The starting design is a 75-residue minibinder set against HypA, a bacterial hydrogenase maturation factor. The structures and binding effects described here all come from computation, with nothing measured in the laboratory.

Target sequence: MHELSVTQGLVDMLVEEAEKRKVKKVTKVTVVIGELTGIESESVKFYFDILTENTVAEGAELVFKIVRAQFKCTQCGNVFERSNFTFKCPVCGGQGVLIDKRGKEFYIESIEVE

Starting binder: QITYLLNSPIKSGGVQAFVLDYLAYVYKNIINDEIDEDEVEAFMQFYRPQLSDKQWKSVEKIFKAFKKRRAELRQ

Predicted complex (target, then binder):
């Protein structure tokens, strides 16, 4: 249930960026979402449309890029993505650990403005 | 059209996030007969002094949208 509050954070940043750059309208926003965040893009879109009403971002196209988590096997070094609930390496069965916080992303990549 | 590359982490938190998360929780099943919208409004008003006018406007937008959607679906 964090989609609403994080979407408010997204909208606050868009309004702030538009003010700093003195733009009148944001037409497109590209957001990167890591799979480990648990953030559902459809919910973000729903709240975005409500929260942007009467703001510089009203009617903006919201584009999502999803980032998969990556793990590295502590035994053989194989880099893999989880296909189920296991952290075990698909090559050797060793313990996988998360790499570089990949999959925990939640950020604005870019905006298009008029 | 101008495109700006930002790569800026999205931040959220504080009292506004708490109130918004409460609203999303209460309206999770938007047609739930047990939702008491007067009690929801009282909850929001309790936190009003801790919110800026801008933050409050967003809380009001969401509450109004949820109430409208709920009324439409219950007809």
């Amino acid at each position: 249930m964090h989609e609403l509050s994080v979407t408010q954070g997204l909208v606050d940043m868009l309004v702030e960026e538009a003010e700093k750059r003195k733009v009148k309208k944001v037409t497109k926003v590209t957001v990167v979402i890591g799979e480990l965040t648990g953030i559902e893009s459809e919910s973000v879109k729903f709240y975005f449309d409500i929260l942007t009403e009467n703001t510089v971002a009203e009617g903006a196209e919201l584009v999502f890029k999803i980032v998969r988590a990556q793990f590295k096997c502590t035994q053989c070094g194989n880099v893999f993505e989880r296909s189920n609930f296991t952290f075990k390496c698909p090559v050797c069965g060793g313990q996988g650990v998360l790499i570089d916080k990949r999959g925990k992303e939640f950020y604005i990549e870019s905006i298009e403005v008029e | 059209q101008i495109t700006y590359l930002l790569n800026s982490p999205i931040k959220s938190g504080g009292v506004q996030a708490f109130v918004l998360d409460y609203l999303a929780y209460v309206y999770k099943n938007i047609i739930n007969d047990e939702i008491d919208e007067d009690e929801v409004e009282a909850f929001m008003q309790f936190y009003r002094p801790q919110l800026s006018d801008k933050q409050w406007k967003s809380v009001e937008k969401i509450f109004k949208a949820f109430k409208k959607r709920r009324a439409e679906l219950r007809q």

The binder's two short strands run along the target's F106 to V113 segment, joined to it by backbone hydrogen bonds. Just beyond them, binder I10 nestles among target G9, L10, M13, F106, Y107 and I108. The binder's first and third helices cover a helical surface that includes target L4, S5, Q8, Y47, I50 and L51.

Each variant is compared with the parent sequence, meaning the best design up to that point.

## Position 6

What does L6I do in the loop between the binder's strands? Predicted affinity is higher. Isoleucine keeps leucine's contacts with target E17 and I111 and its backbone hydrogen bond to E109, and also reaches I108 and S110. Branching nearer the backbone probably fits this strand surface better, although contacts at binder L5, I10 and S12 are lost. L6I joins the parent sequence.

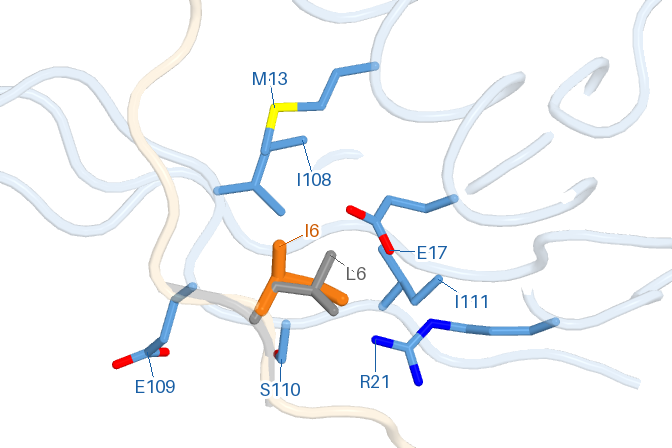
L6I near target E17, I108, S110 and I111, with the old side chain gray, the new one orange and target residues blue. In every panel, a dashed line is a polar contact in that particular model; some don't hold up in repeat predictions, and the text doesn't count them.

## Position 8

How does S8E fare in the second strand? Predicted binding is about the same. The backbone bond to target I108 survives and the longer glutamate reaches M13, while binder I2 loses its side-chain contact with target V113. The gain and loss may offset each other. Serine stays.

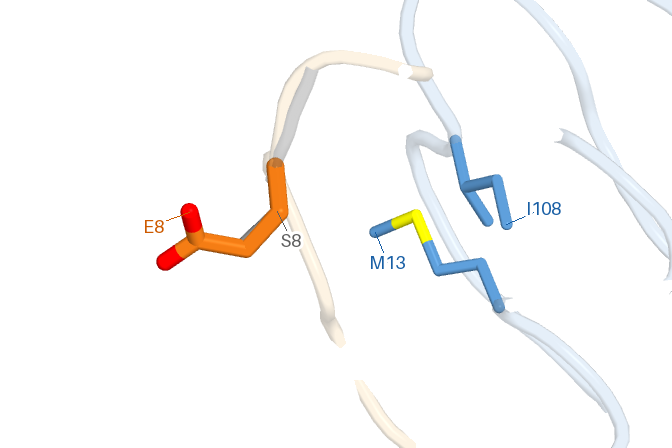
S8E beside target M13 and I108.

## Position 10

What follows from I10V, in the loop after the strands? The variant is expected to be a weaker binder. Valine retains target G9, L10, F106 and Y107 but no longer reaches I108. Being one carbon shorter, it probably leaves this hydrophobic pocket underfilled, and isoleucine is kept.

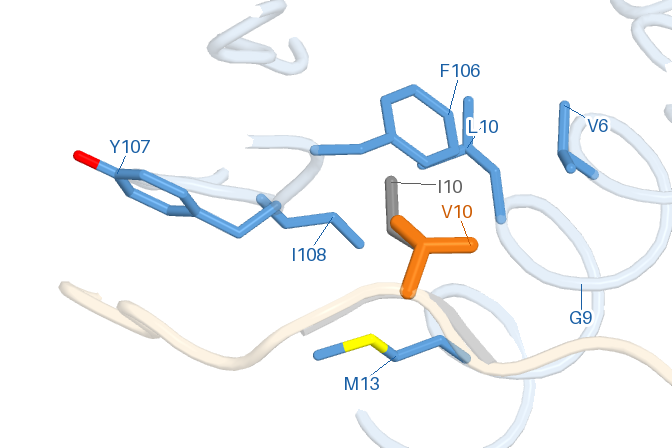
I10V among target G9, L10, F106, Y107 and I108.

## Position 24

What is the effect of A24V in the first helix? Predicted affinity is far lower. Alanine rests against target L4, whereas with valine the model finds no reliable arrangement of the complex. The likely explanation is too little room for a branched side chain. The substitution is dropped.

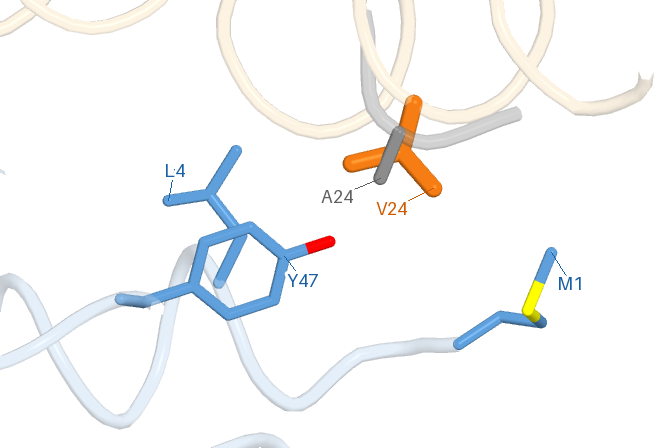
A24V near target M1, L4 and Y47.

## A hydroxyl at position 6

How does I6T compare with the parent sequence? Predicted binding is weaker. Threonine adds a hydrogen bond to the backbone of target I108, and binder I10 regains target M13, but isoleucine's packing against target E17, I108, S110 and I111 disappears. Threonine also branches near the backbone, so branching alone seems insufficient without nonpolar bulk. Isoleucine remains.

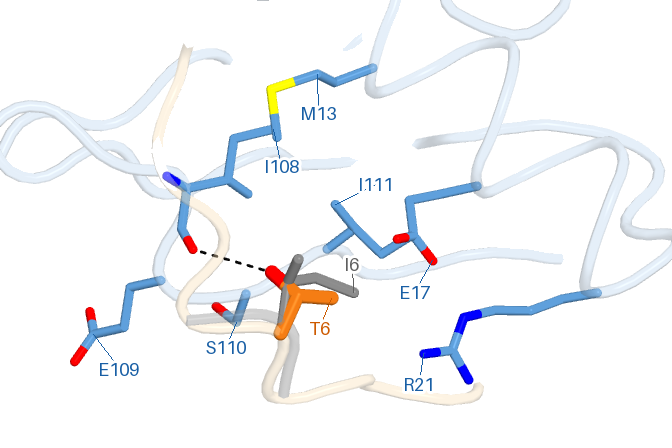
I6T near target E17, I108, S110 and I111.

## Position 5

What happens with L5R in the first strand? Predicted affinity is essentially unchanged. Leucine only grazes target R21, E109 and S110, and arginine grazes the last two without forming a salt bridge. Binder F66 loses contact with target L4. The side chain at position 5 appears to contribute little, and the parent sequence stands.

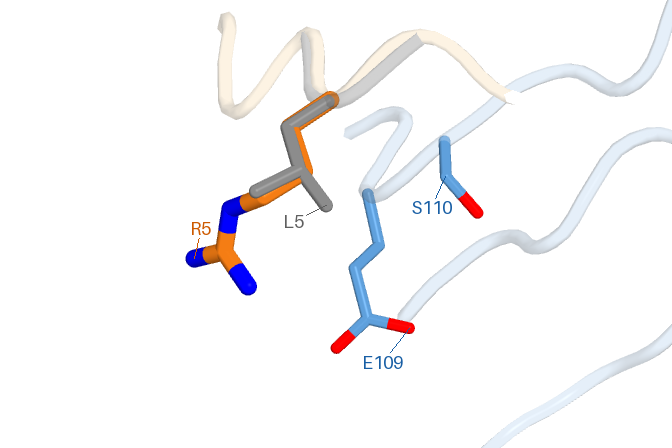
L5R beside target E109 and S110.

## Position 61

Where does K61R, in the third helix, leave the design? It is expected to be a much weaker binder. Both residues hydrogen-bond to the backbone of target L51 and E53. Arginine trades packing against E53 for I50, and binder L20 gains target S5. These small shifts do not explain so large a drop. Lysine is retained.

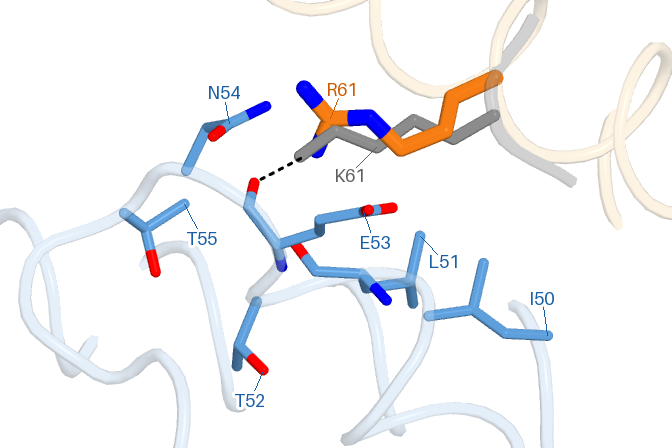
K61R near target I50, L51 and E53.

## Position 12

What does S12L do in the loop before the first helix? Predicted binding is much weaker. Serine lightly brushes target S5, V6 and G9, and with leucine the binder's placement becomes uncertain. What looks like a space to fill may be too tight for a large side chain, so serine stays.

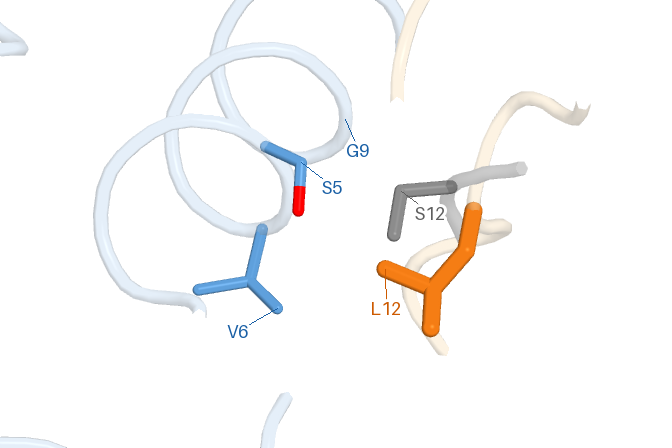
S12L near target S5, V6 and G9.

## Positions 1, 16 and 24

How do Q1H, Q16K and A24W perform together? Predicted affinity falls sharply. In the parent sequence, binder Q1 skims target E112 and V113, Q16 lies against target Q8, and A24 meets target L4. The variant yields no dependable complex. Crowding by tryptophan would agree with the A24V result, but the three effects cannot be separated. None is kept.

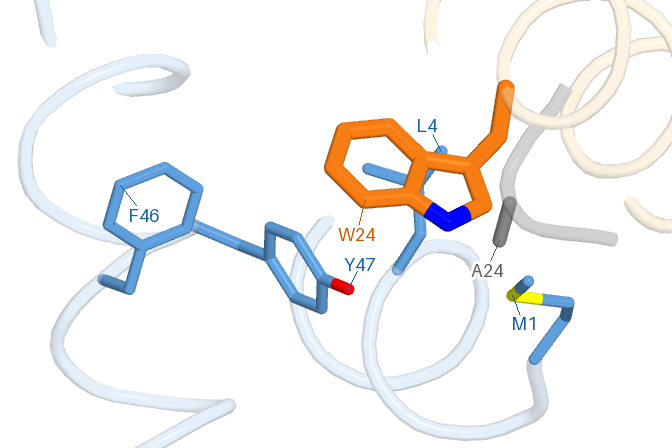
A24W near target M1, L4, F46 and Y47.

## Position 20

What comes of L20K in the first helix? The variant is expected to be a far weaker binder. Leucine covers target L4 and Q8, and with lysine the model cannot place the binder with confidence. Burying a charge next to the hydrophobic target L4 is probably costly. Leucine is retained.

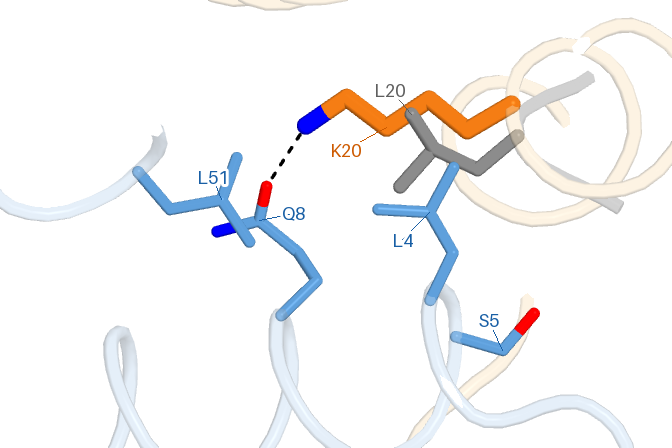
L20K among target L4, S5, Q8 and L51.

## Position 11

How does the loop substitution K11F turn out? Predicted affinity is lower. Lysine and phenylalanine both make only glancing contact with target G9, so the ring finds nothing substantial to bury. Elsewhere, binder S8, L20 and Y27 gain contacts, while binder F66 loses target L4 and Y47. That rearrangement may account for the decline, and the variant is set aside.

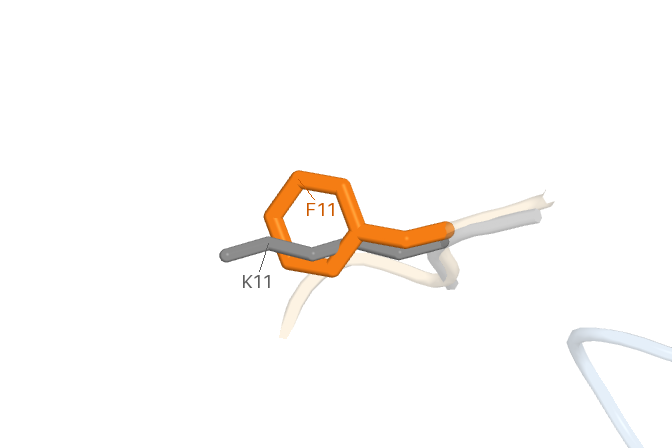
K11F, with no target residue close enough to be drawn.

## Position 69

What does R69L do in the third helix? The variant is expected to be a stronger binder. Arginine has no consistent contact with the target, while leucine just reaches target F46. A nonpolar side chain may suit the edge of this aromatic patch, though so light a touch is only a partial explanation. R69L is carried forward.

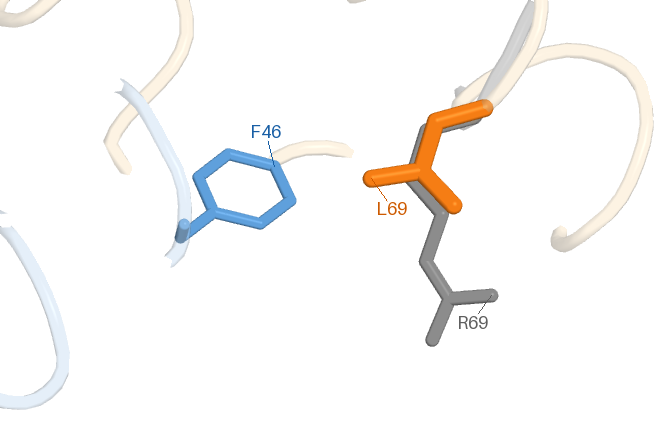
R69L beside target F46.

## Charge at position 11

What is the result of K11D? Predicted binding is far weaker. Aspartate brushes target G9, as lysine does, and also M13, so the contacts offer no clear cause. Reversing the charge might disturb the loop or be unfavorable near the acidic target surface. The parent sequence is unchanged.

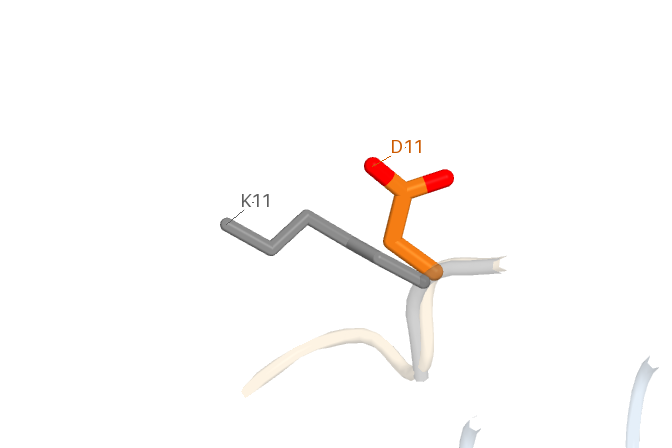
K11D, with no target residue near enough to appear.

## Positions 10, 17 and 58

How does the combination of I10M, A17V and S58A fare? Predicted affinity is much lower, and no trustworthy binding arrangement emerges. In the parent sequence, binder I10 fills its pocket, A17 sits just within reach of target S5, and S58 hydrogen-bonds to target Q8. Reshaping the pocket residue, adding bulk or removing the hydroxyl could each be responsible. All three are discarded.

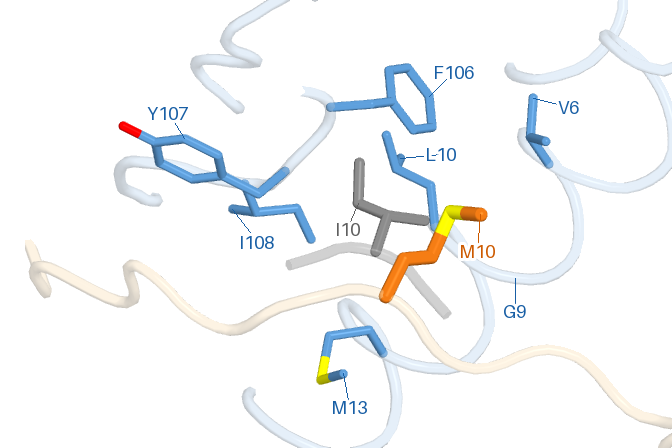
I10M among target G9, L10, M13, F106, Y107 and I108.

## Position 16

What does Q16Y bring to the first helix? Predicted binding weakens greatly. Tyrosine keeps the contact with target Q8 and adds a hydrogen bond to D12, and binder S12 and L20 gain contacts too. However, binder S58 loses its hydrogen bond to target Q8, and binder A65 leaves target I50. The bulky ring may unseat the third helix at a cost that exceeds these gains. Glutamine stays.

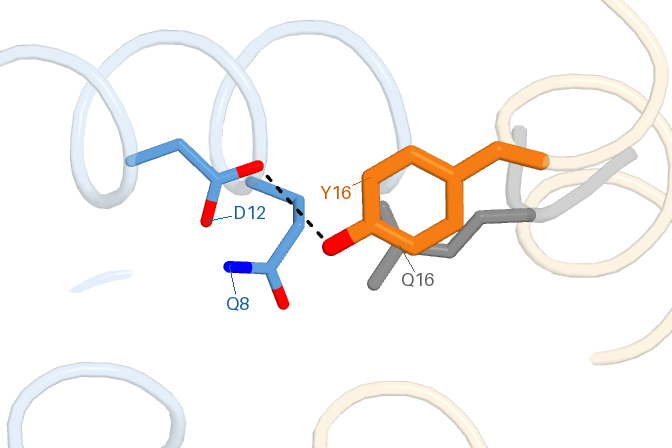
Q16Y beside target Q8 and D12.

## Position 21

How does D21T affect the same helix? Predicted affinity drops. Aspartate hydrogen-bonds to target H2 and S5, whereas threonine merely leans against H2. The carboxylate seems to have the reach and geometry these polar partners need, and it is kept.

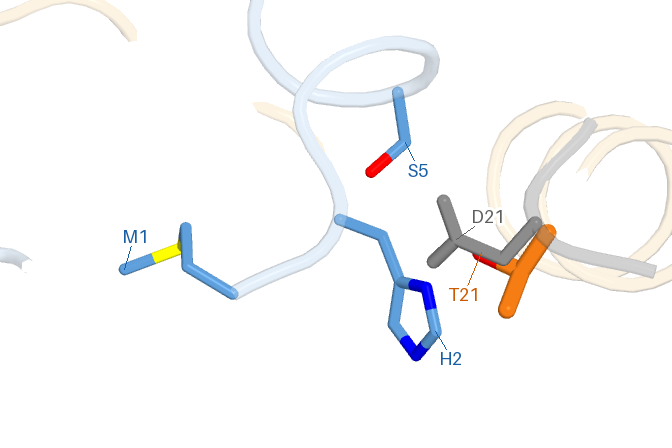
D21T near target M1, H2 and S5.

## Position 2

What changes with I2V in the first strand? Predicted binding holds roughly level. Valine keeps the backbone hydrogen bond to target V113 but gives up side-chain packing there, while binder K61 gains contact with target E53. Backbone pairing may matter more here than side-chain size. Isoleucine stays.

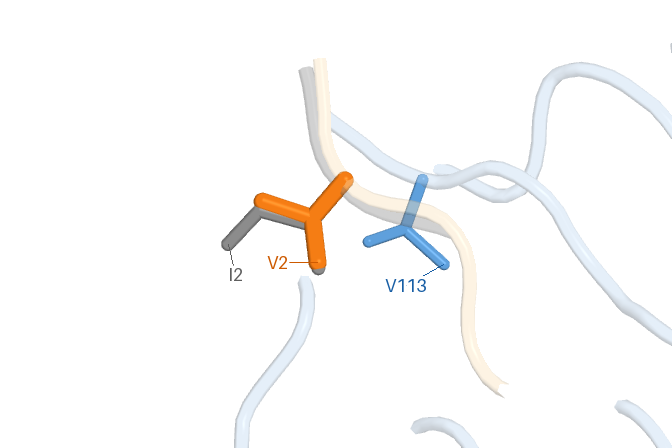
I2V beside target V113.

## Positions 8, 11 and 16

What do S8R, K11T and Q16L do together? Predicted affinity rises. Arginine keeps the backbone bond to target I108, lies against M13 and forms salt bridges with E16 and E17, despite the like charge of target K20 nearby. Threonine skims target G9 and M13, and leucine preserves the contact with target Q8. Binder S12 and K61 also gain packing against target S5 and E53, respectively.

The salt bridges are a plausible contributor, since glutamate at position 8 also reached target M13 without a predicted benefit. Still, no variant isolates any of these substitutions. All three enter the parent sequence.

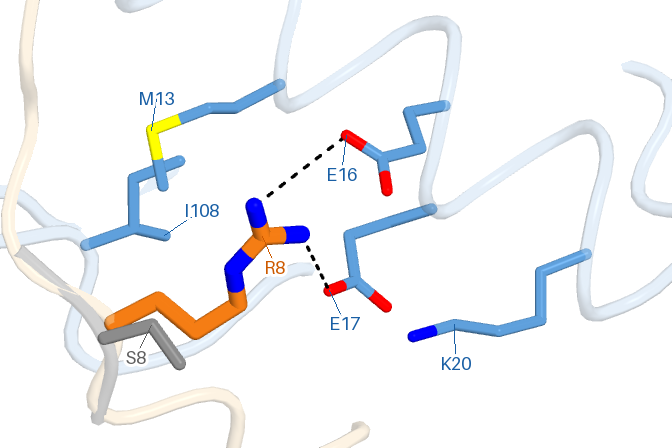
S8R near target M13, E16, E17, K20 and I108.

## Position 53

What is the effect of D53E in the third helix? Predicted affinity stays about where it was. Neither side chain makes lasting contact with the target and the charge is the same, which fits a neutral result. The substitution is not adopted.

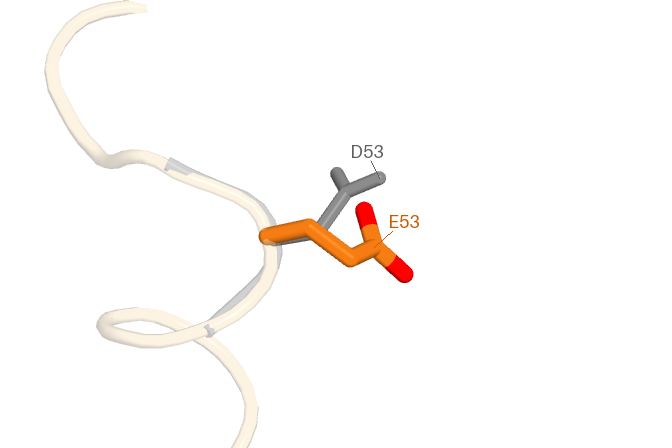
D53E, with no target residue close enough to be shown.

## The resulting design

The best design carries L6I, S8R, K11T, Q16L and R69L. It is expected to be a much stronger binder than the starting design, and its interface is modelled with confidence.

Final binder: QITYLINRPITSGGVLAFVLDYLAYVYKNIINDEIDEDEVEAFMQFYRPQLSDKQWKSVEKIFKAFKKLRAELRQ

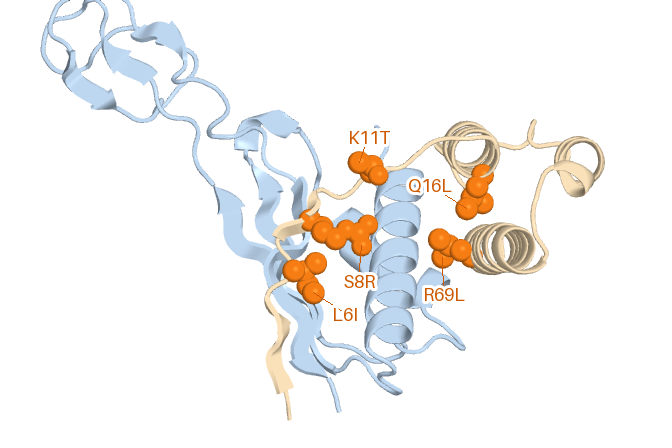
The whole final complex, with the target pale blue, the binder pale orange and the side chains that differ from the start as orange spheres.

## What the target wants

Along the target's F106 to V113 strand, the predictions favor backbone pairing supported by well-fitted hydrophobic side chains. Isoleucine is preferred to leucine or threonine at binder position 6, and to valine at position 10. Arginine at 8, facing target E16 and E17, is favored in combination with threonine at 11 and leucine at 16.

On the target's helical face, the predictions favor binder L20 and a small A24 against target L4, binder D21 for hydrogen bonding to target S5, and lysine rather than arginine at 61. Leucine at 69 is favored near target F46. Binder S58, I62, A65 and F66 complete this surface, though none is varied alone.

The predictions argue against extra bulk at binder positions 12 and 24, tyrosine at 16, lysine at 20, and phenylalanine or aspartate at 11. Positions 2, 5 and 53 tolerate the substitutions tried. Overall, they favor a close fit that preserves both faces of the interface, since a new hydrogen bond can accompany weaker predicted binding when established contacts are lost.